Antibody side chains at a hydrophobic site on a Leptospira anti-sigma factor antagonist

A surface rich in leucine, isoleucine and valine offers plenty of nonpolar area to bury, but few side chains that can fix a partner's orientation. That is the problem posed by this largely helical site on the anti-sigma factor antagonist from Leptospira, and the binder facing it is an antibody Fv. All structures and binding outcomes here are computed predictions, with no affinity measurements behind them.

Target sequence: MSGKERVVISLNYEVLNGDHENLRAFLNSHLEGSPSLVVLDLQEVQVLTSIALGALVAFANRLRSQGTRLETVNVSPKLLEIIKIVSLDQTLGIR

Starting design: VH: EVQLVQSGAEVKKPGESLKISCKGSGYTFAYYSIGWVRQMPGKGLEWMGIIYLLSSFIRYSPSFQGQVTISADKSISTAYLQWSSLKASDTAMYYCARIDAGRRGLFAFDYWGQGTLVTVSS VL: QSVLTQPPSVSGAPGQRVTISCTGSSSNTESFFDVHWYQQLPGTAPKLLIYGDDERPSGVPDRFSGSKSGTSASLAITGLQSEDEADYYCQSLLGRSGVRVFGGGTKLTVL

Here is the predicted structure of the unmutated complex.
């Protein structure tokens, strides 16, 4: 199988604030190539709801159970403070 | 409907232990966080601490660090506040409240329990 | 030391507009996040009234409004009614330490 080594998932409010099932399906659709690294890009996101954050944590835990690495990039300073306050920075692989 | 239901009122003596509970329903309990707030008779609201259920991380107010223990059991959607040795000054109303990030509101207490009155007297 | 300062009391007649201030003071190394407001009717648990400085949860009448400028936030109540007689608390989060702070509370009396 010649899958991608690295996949970038760009998140925006249309996806994050939509139906929880659609968000889960959107995230999981990027795993078809069995990537070794998944990168979440939060450049367009300043705020996460608890439901969106819960979905991202569930996705991170799924990747960890499959041995797939996760990194999260372009996190705004304010959002990064929030992620650290809730102690999810290691879980989400903040870079 | 989101609900937080707290355990009933307690009458205790100094030195006794106590564990009060806060059970969440009508939402995905493990996705949210539970904070604890004290209100002494005739006084204002005081934040005691919070458990972030997604990370299992617990943060205490500096004023309450070492005075109480916050915990949760996600399997029964319940958070706890516990004293190993009560003092008369622990007489107060204790509220649990859920934290919601909202779209622009970050970590407001959006739903509150009914309160647990704890009376500690000799 | 970080505090949110509210007046101890405010009053107004029915139909009038009142405001309640909430002024933050924090250390040089951290600042308060958005301000939230809670109403506590006599003998009841607090209820979220305004979040994120100016947002109303579903079910809160639009005669309640919030605003913030710099380190000072304000809750405004227009068309004052007797059932608005309550204690009002502002609350925020210190971004660096993750500590939550309530204001001292404001007792609103309807004359």
């Amino acid at each position: 199988m010649s899958g991608k080594e690295r996949v970038v998932i760009s998140l925006n409010y249309e996806v994050l604030n939509g139906d929880h099932e659609n968000l889960r399906a959107f995230l999981n659709s990027h795993l078809e190539g069995s990537p070794s690294l998944v990168v979440l890009d939060l450049q367009e996101v300043q705020v996460l709801t608890s439901i969106a954050l819960g979905a991202l944590v569930a996705f991170a835990n799924r990747l960890r159970s499959q041995g797939t690495r996760l990194e999260t990039v372009n996190v705004s300073p304010k959002l990064l403070e929030i992620i650290k306050i809730v102690s999810l920075d290691q879980t989400l692989g903040i870079r | 409907e989101v609900q937080l239901v707290q355990s009933g009122a307690e009458v205790k003596k100094p030195g006794e232990s106590l564990k009060i509970s806060c059970k969440g329903s009508g939402y995905t309990f493990a996705y949210y966080s539970i904070g604890w707030v004290r209100q002494m008779p005739g006084k204002g609201l005081e934040w005691m601490g919070i458990i972030y259920l997604l990370s299992s991380f617990i943060r205490y107010s500096p004023s309450f660090q070492g005075q109480v223990t916050i915990s949760a059991d996600k399997s029964i959607s319940t958070a706890y506040l516990q004293w190993s040795s009560l003092k008369a000054s622990d007489t107060a109303m204790y509220y649990c409240a859920r934290i919601d990030a909202g779209r622009r509101g970050l970590f407001a207490f959006d739903y509150w329990g009914q309160g647990t009155l704890v009376t500690v007297s000799s | 030391q970080s505090v949110l300062t509210q007046p101890p009391s405010v009053s107004g007649a029915p139909g009038q507009r009142v405001t309640i201030s909430c002024t933050g003071s924090s250390s040089n190394t951290e600042s308060f996040f958005d301000v939230h407001w809670y109403q506590q009717l006599p003998g009841t648990a607090p209820k979220l009234l305004i979040y994120g400085d100016d947002e109303r949860p579903s079910g809160v009448p639009d005669r309640f409004s919030g605003s913030k400028s710099g380190t000072s936030a304000s809750l405004a109540i227009t068309g004052l009614q007797s059932e608005d007689e309550a204690d009002y608390y502002c609350q925020s989060l210190l971004g660096r330490s993750g500590v939550r702070v309530f204001g001292g509370g404001t007792k609103l009396t309807v004359l």

Numbering runs sequentially along each chain and follows no antibody scheme. Binder residues are marked VH or VL, and unmarked residues belong to the target.

The first step, VH F107G + VL G98D, gives a large predicted loss against the starting design. VH Phe107, in CDR-H3, lies against Ile82 and Val86, while VL Gly98, in CDR-L3, grazes Ile85. The variant cannot be placed reliably on the target. Removing an aromatic ring and putting a charge beside a nonpolar side chain could both be costly. The starting design remains the current lead.

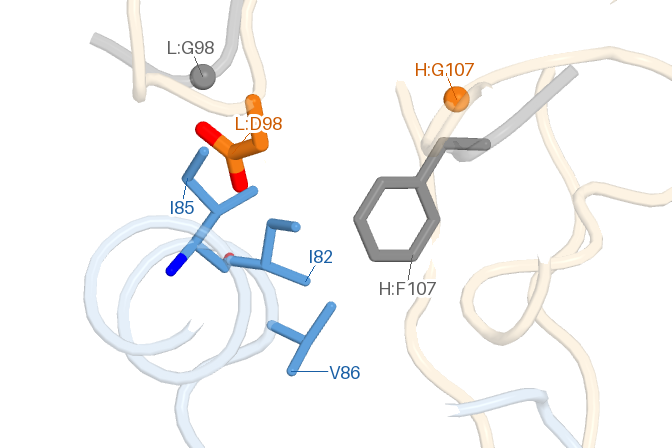
VH F107G + VL G98D is laid onto the earlier pose near Ile82, Ile85 and Val86, with old side chains gray, new ones orange and target residues blue. Each close-up shows one of several predicted models, with close polar atoms joined by dashes; only those that persist from model to model count as bonds in the text.

With VH R104I + VL G95R, predicted affinity is much higher, and this pair enters the current lead. VL Gly95 only brushes Glu81 and Ile85, whereas arginine reaches from CDR-L3 to form a salt bridge with Glu81. In CDR-H3, VH Arg104 skims Val47, and the isoleucine replacing it has no consistent contact. Elsewhere, VL Phe33 loses its packing on Lys78. The new charge pair is a plausible source of the gain, though neither replacement is tested alone.

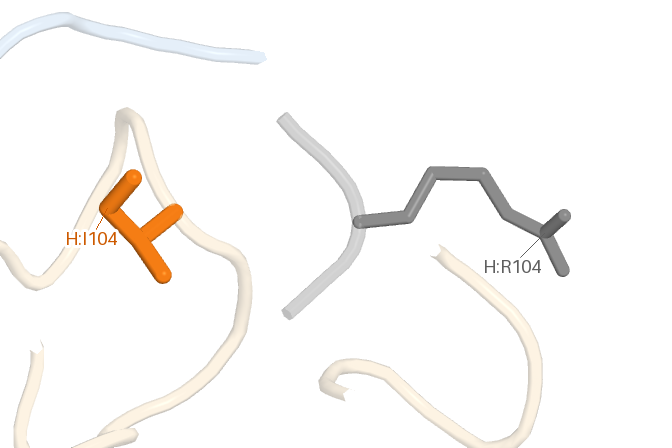
VH R104I is shown with the old binder laid onto the new pose and no target residue near enough to draw.

VH S55H is predicted to be very harmful and is set aside. This CDR-H2 serine hydrogen-bonds to the backbone of Val86 and nestles against Ser87 and Leu88. With histidine, no dependable pose emerges, perhaps because a ring cannot fit where the small hydroxyl sits.

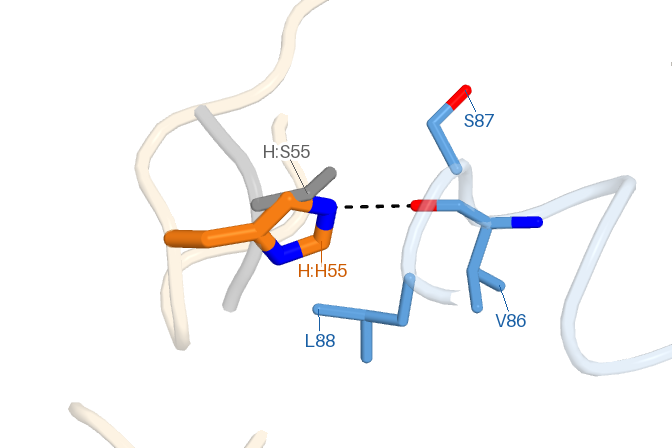
VH S55H is shown beside Val86, Ser87 and Leu88.

Next, VH F57I underperforms in silico, so phenylalanine stays. Either side chain rests on Ser87, but the neighbouring VH Arg59 trades its hydrogen bond to the Ile85 backbone for one to Ser87, and VL Leu93 gains contact with Ile85. A flat ring may support this part of CDR-H2 better than a branched chain does.

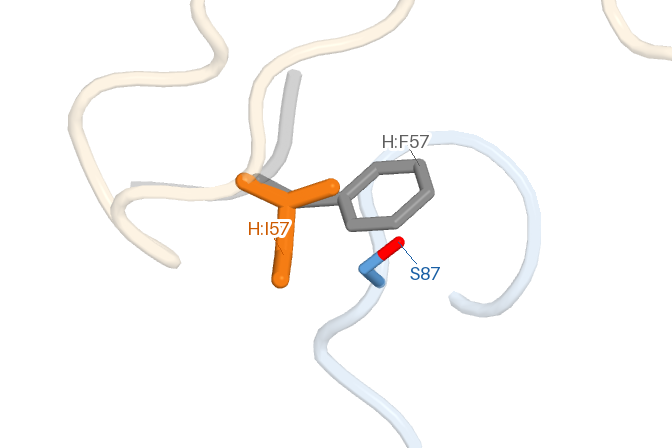
VH F57I is shown next to Ser87.

VH A101L leaves predicted affinity about the same. The CDR-H3 alanine lightly touches Ser50, Ile82 and Val86, while leucine packs against Val86 and hydrogen-bonds to Ser50 through its backbone. Closer contact brings no evident advantage here, and the replacement is not kept.

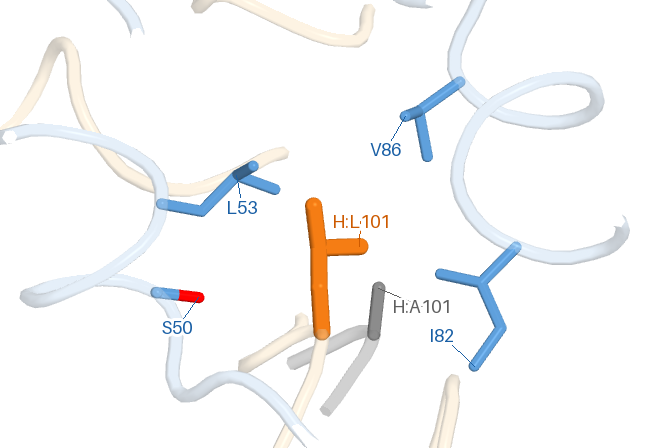
VH A101L is shown among Ser50, Leu53, Ile82 and Val86.

The pair VH Y32F + VH R59K is predicted to be harmless, without displacing the current lead. In CDR-H1, phenylalanine meets Ser50 as tyrosine does, suggesting that the hydroxyl adds little. The shorter lysine loses arginine's hydrogen bond to the Ile85 backbone and finds no lasting substitute, so that bond appears dispensable in this setting.

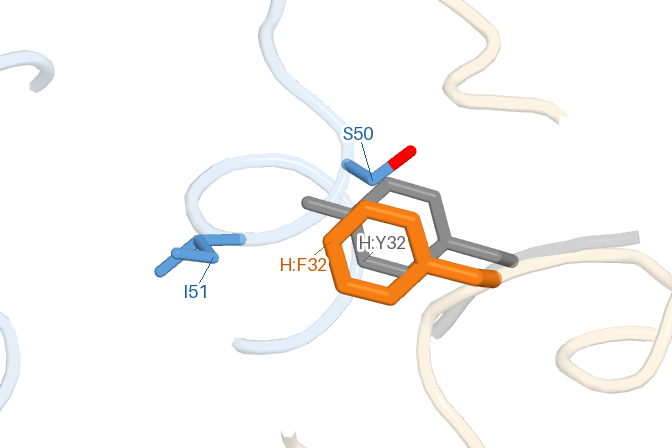
VH Y32F is shown near Ser50 and Ile51.

With VH Y52L, the modelled interface deteriorates sharply, and tyrosine is retained. This CDR-H2 residue covers Ile85 and Val86, but the leucine variant has no trustworthy pose. Hydrophobicity alone seems insufficient, and the ring's breadth or reach probably matters.

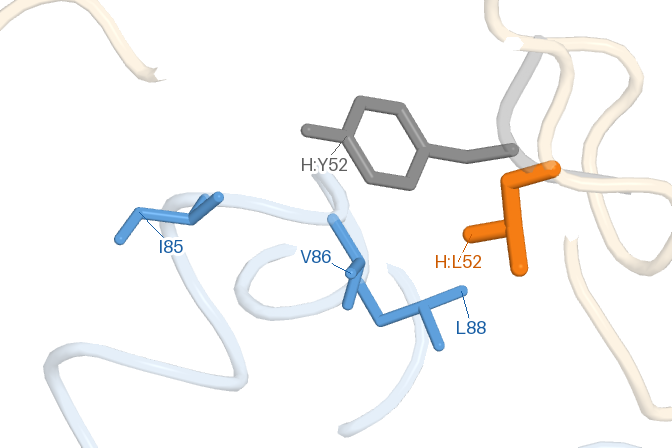
VH Y52L is shown with Ile85, Val86 and Leu88.

VH S55Y brings a large predicted loss and is dropped. Serine's bond to the Val86 backbone and its fit against Ser87 and Leu88 again give way to an uncertain pose. Tyrosine has a hydroxyl too, but holds it much farther out. Together with histidine, it suggests that there is little room here.

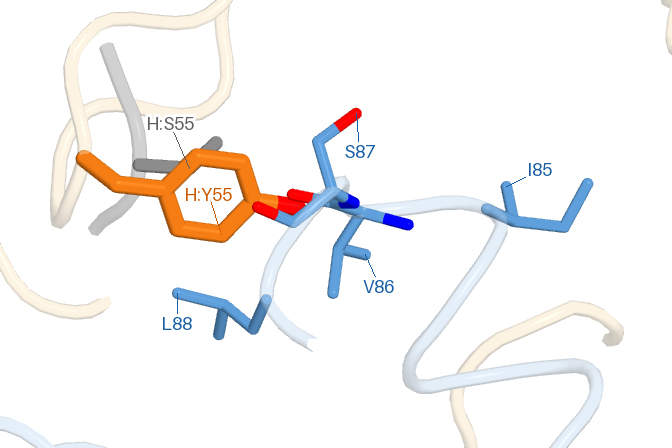
VH S55Y is laid onto the earlier pose beside Ile85, Val86, Ser87 and Leu88.

VH Y32R + VL G98A outperforms the current lead by a wide margin in silico and takes its place. Arginine preserves tyrosine's packing on Ser50, and alanine's methyl group meets Ile85 where glycine has no stable contact. CDR-H3 also engages: VH Arg103 lies against Val47, and VH Ile104 both packs against Leu48 and forms a backbone-to-backbone hydrogen bond with it. Meanwhile, VH Tyr31 loses contact with Ile51, and VH Asp100 loses a hydrogen bond to Ser50. The gain may reflect this wider rearrangement and cannot be assigned to either replacement alone.

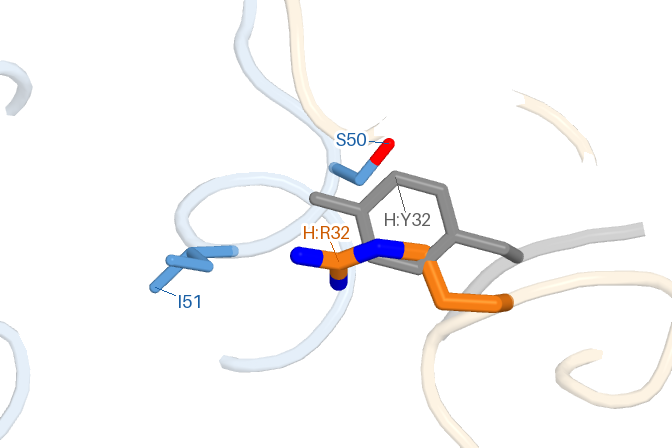
VH Y32R is shown near Ser50 and Ile51.

Predicted affinity is far lower for VH L54F + VL F33I, and neither is carried forward. VH Leu54, in CDR-H2, fits among Leu53, Gly54, Val57 and Leu88, while VL Phe33, in CDR-L1, rests on Glu81 and Ile85. The variant's placement is unreliable. Crowding at the first position or lost coverage at the second could be responsible.

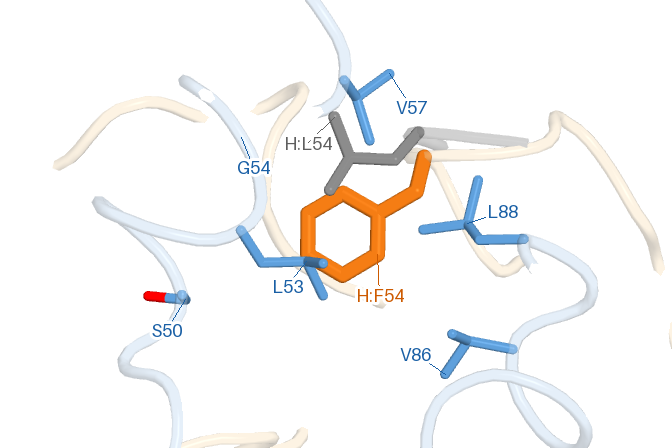
VH L54F is shown among Leu53, Gly54, Val57 and Leu88.

VL R100H yields a predicted gain and joins the current lead. Neither arginine nor histidine at this CDR-L3 position touches the target consistently, so direct contacts do not explain the result. The effect may be indirect: packing appears between VH Tyr31 and Ile51, VH Phe107 and Val86, and VL Arg95 and Glu81, although VH Ile104 loses contact with Leu79.

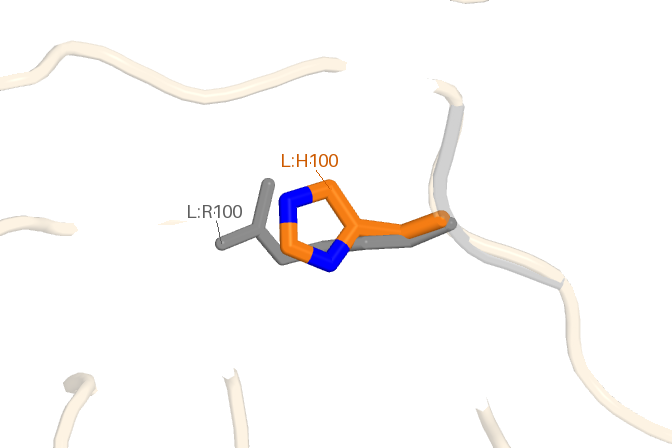
VL R100H is shown with no target residue close enough to draw.

VH Y31R + VH I104A is predicted to be strongly harmful and is discarded. In CDR-H1, arginine keeps tyrosine's hydrogen bond to His20 but loses its packing on His20, Ile51 and Gly54. Alanine keeps the backbone bond to Leu48 but gives up isoleucine's contacts with Leu48, Thr49, Ser50, Leu53 and Ile82. Ser50 also exchanges a hydrogen bond with VH Arg32 for a backbone one with VH Gly102. Since both replaced residues retain their hydrogen bonds, lost packing is a likely cause.

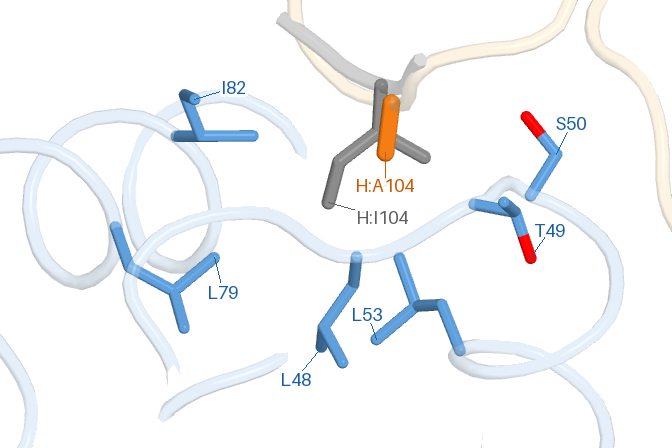
VH I104A is shown with Leu48, Thr49, Ser50, Leu53, Leu79 and Ile82.

For VH Y31N + VH Y52I, predicted affinity is lower, and the current lead stands. Asparagine loses the contacts with His20 and Ile51 and merely skims Ser50 and Gly54. Isoleucine still meets Val86 as tyrosine does, but VH Phe107 loses its packing on Val86, as does VL Arg95 on Glu81.

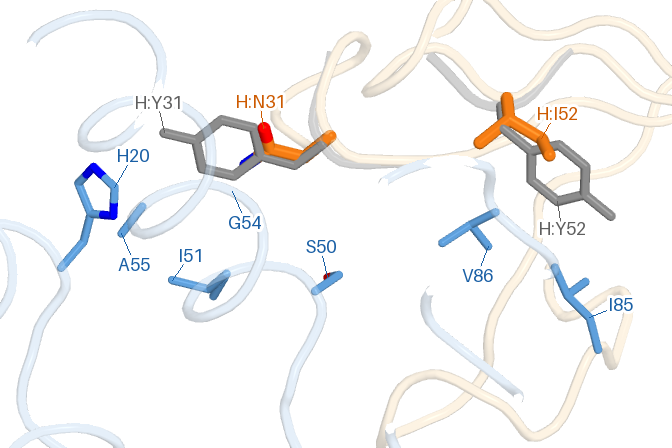
VH Y31N + VH Y52I is shown with His20, Ser50, Ile51, Gly54, Ile85 and Val86.

On its own, VH Y31N is predicted to be harmless, though it is not adopted. Tyrosine's hydrogen bond and packing again shrink to glancing contacts with Ser50 and Gly54. VL Arg95 again loses packing on Glu81, while VH Ile104 gains Leu79. This comparison points to VH Y52I as the source of the preceding loss, consistent with a preference for the aromatic residue there.

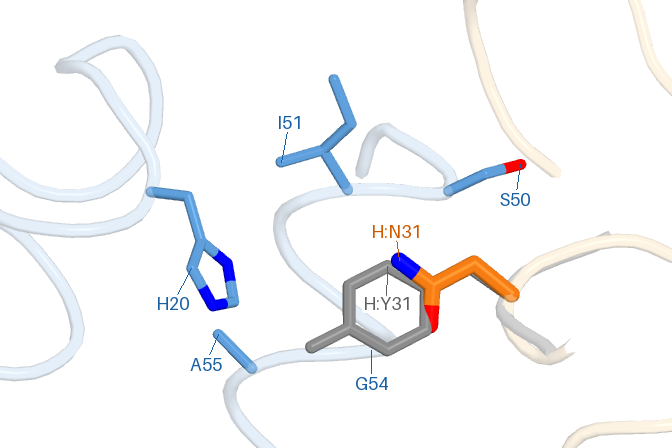
VH Y31N is shown near His20, Ser50, Ile51, Gly54 and Ala55.

VH Y31N + VH R32S performs about as well as the current lead in silico and does not replace it. Asparagine only brushes Ser50, Ile51 and Gly54, and serine gives up arginine's hydrogen bond and packing with Ser50. The same shifts at Leu79 and Glu81 recur. These two CDR-H1 side chains apparently matter less than their contacts would suggest.

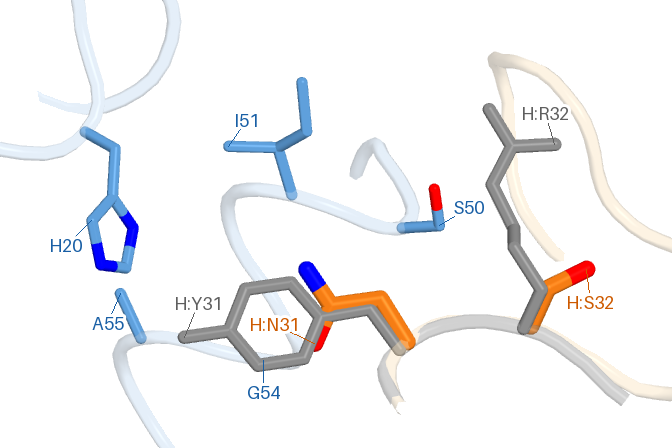
VH Y31N + VH R32S is shown near His20, Ser50, Ile51, Gly54 and Ala55.

The best design overall carries VH Y32R + VH R104I + VL G95R + VL G98A + VL R100H. Its predicted affinity is much higher than that of the starting design, and its interface is modelled with confidence.

Final design: VH: EVQLVQSGAEVKKPGESLKISCKGSGYTFAYRSIGWVRQMPGKGLEWMGIIYLLSSFIRYSPSFQGQVTISADKSISTAYLQWSSLKASDTAMYYCARIDAGRIGLFAFDYWGQGTLVTVSS VL: QSVLTQPPSVSGAPGQRVTISCTGSSSNTESFFDVHWYQQLPGTAPKLLIYGDDERPSGVPDRFSGSKSGTSASLAITGLQSEDEADYYCQSLLRRSAVHVFGGGTKLTVL

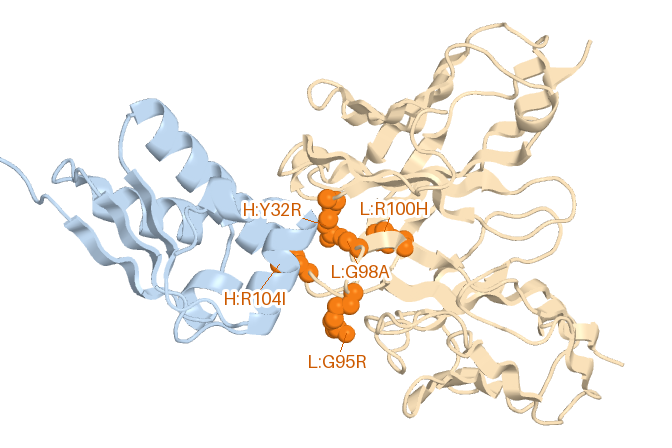
The whole final complex is shown with the target pale blue, the binder pale orange and side chains that differ from the start as orange spheres.

The predictions favor close nonpolar coverage of Ile85, Val86 and their neighbours, with aromatic rings at VH 52 and VH 57 and a small serine at VH 55 to bond with the target backbone. On the less direct evidence of paired replacements, they also favor leucine at VH 54, isoleucine at VH 104, phenylalanine at VH 107 and VL 33, alanine at VL 98, and arginine at VL 95 opposite Glu81. Histidine is preferred to arginine at VL 100 despite making no steady contact, while VH 31, 32, 59 and 101 tolerate some variation. The changes they argue against are bulky rings at VH 55, aliphatic substitutes at VH 52 or VH 57, and probably any severe trimming of the hydrophobic side chains at VH 104 and VH 107.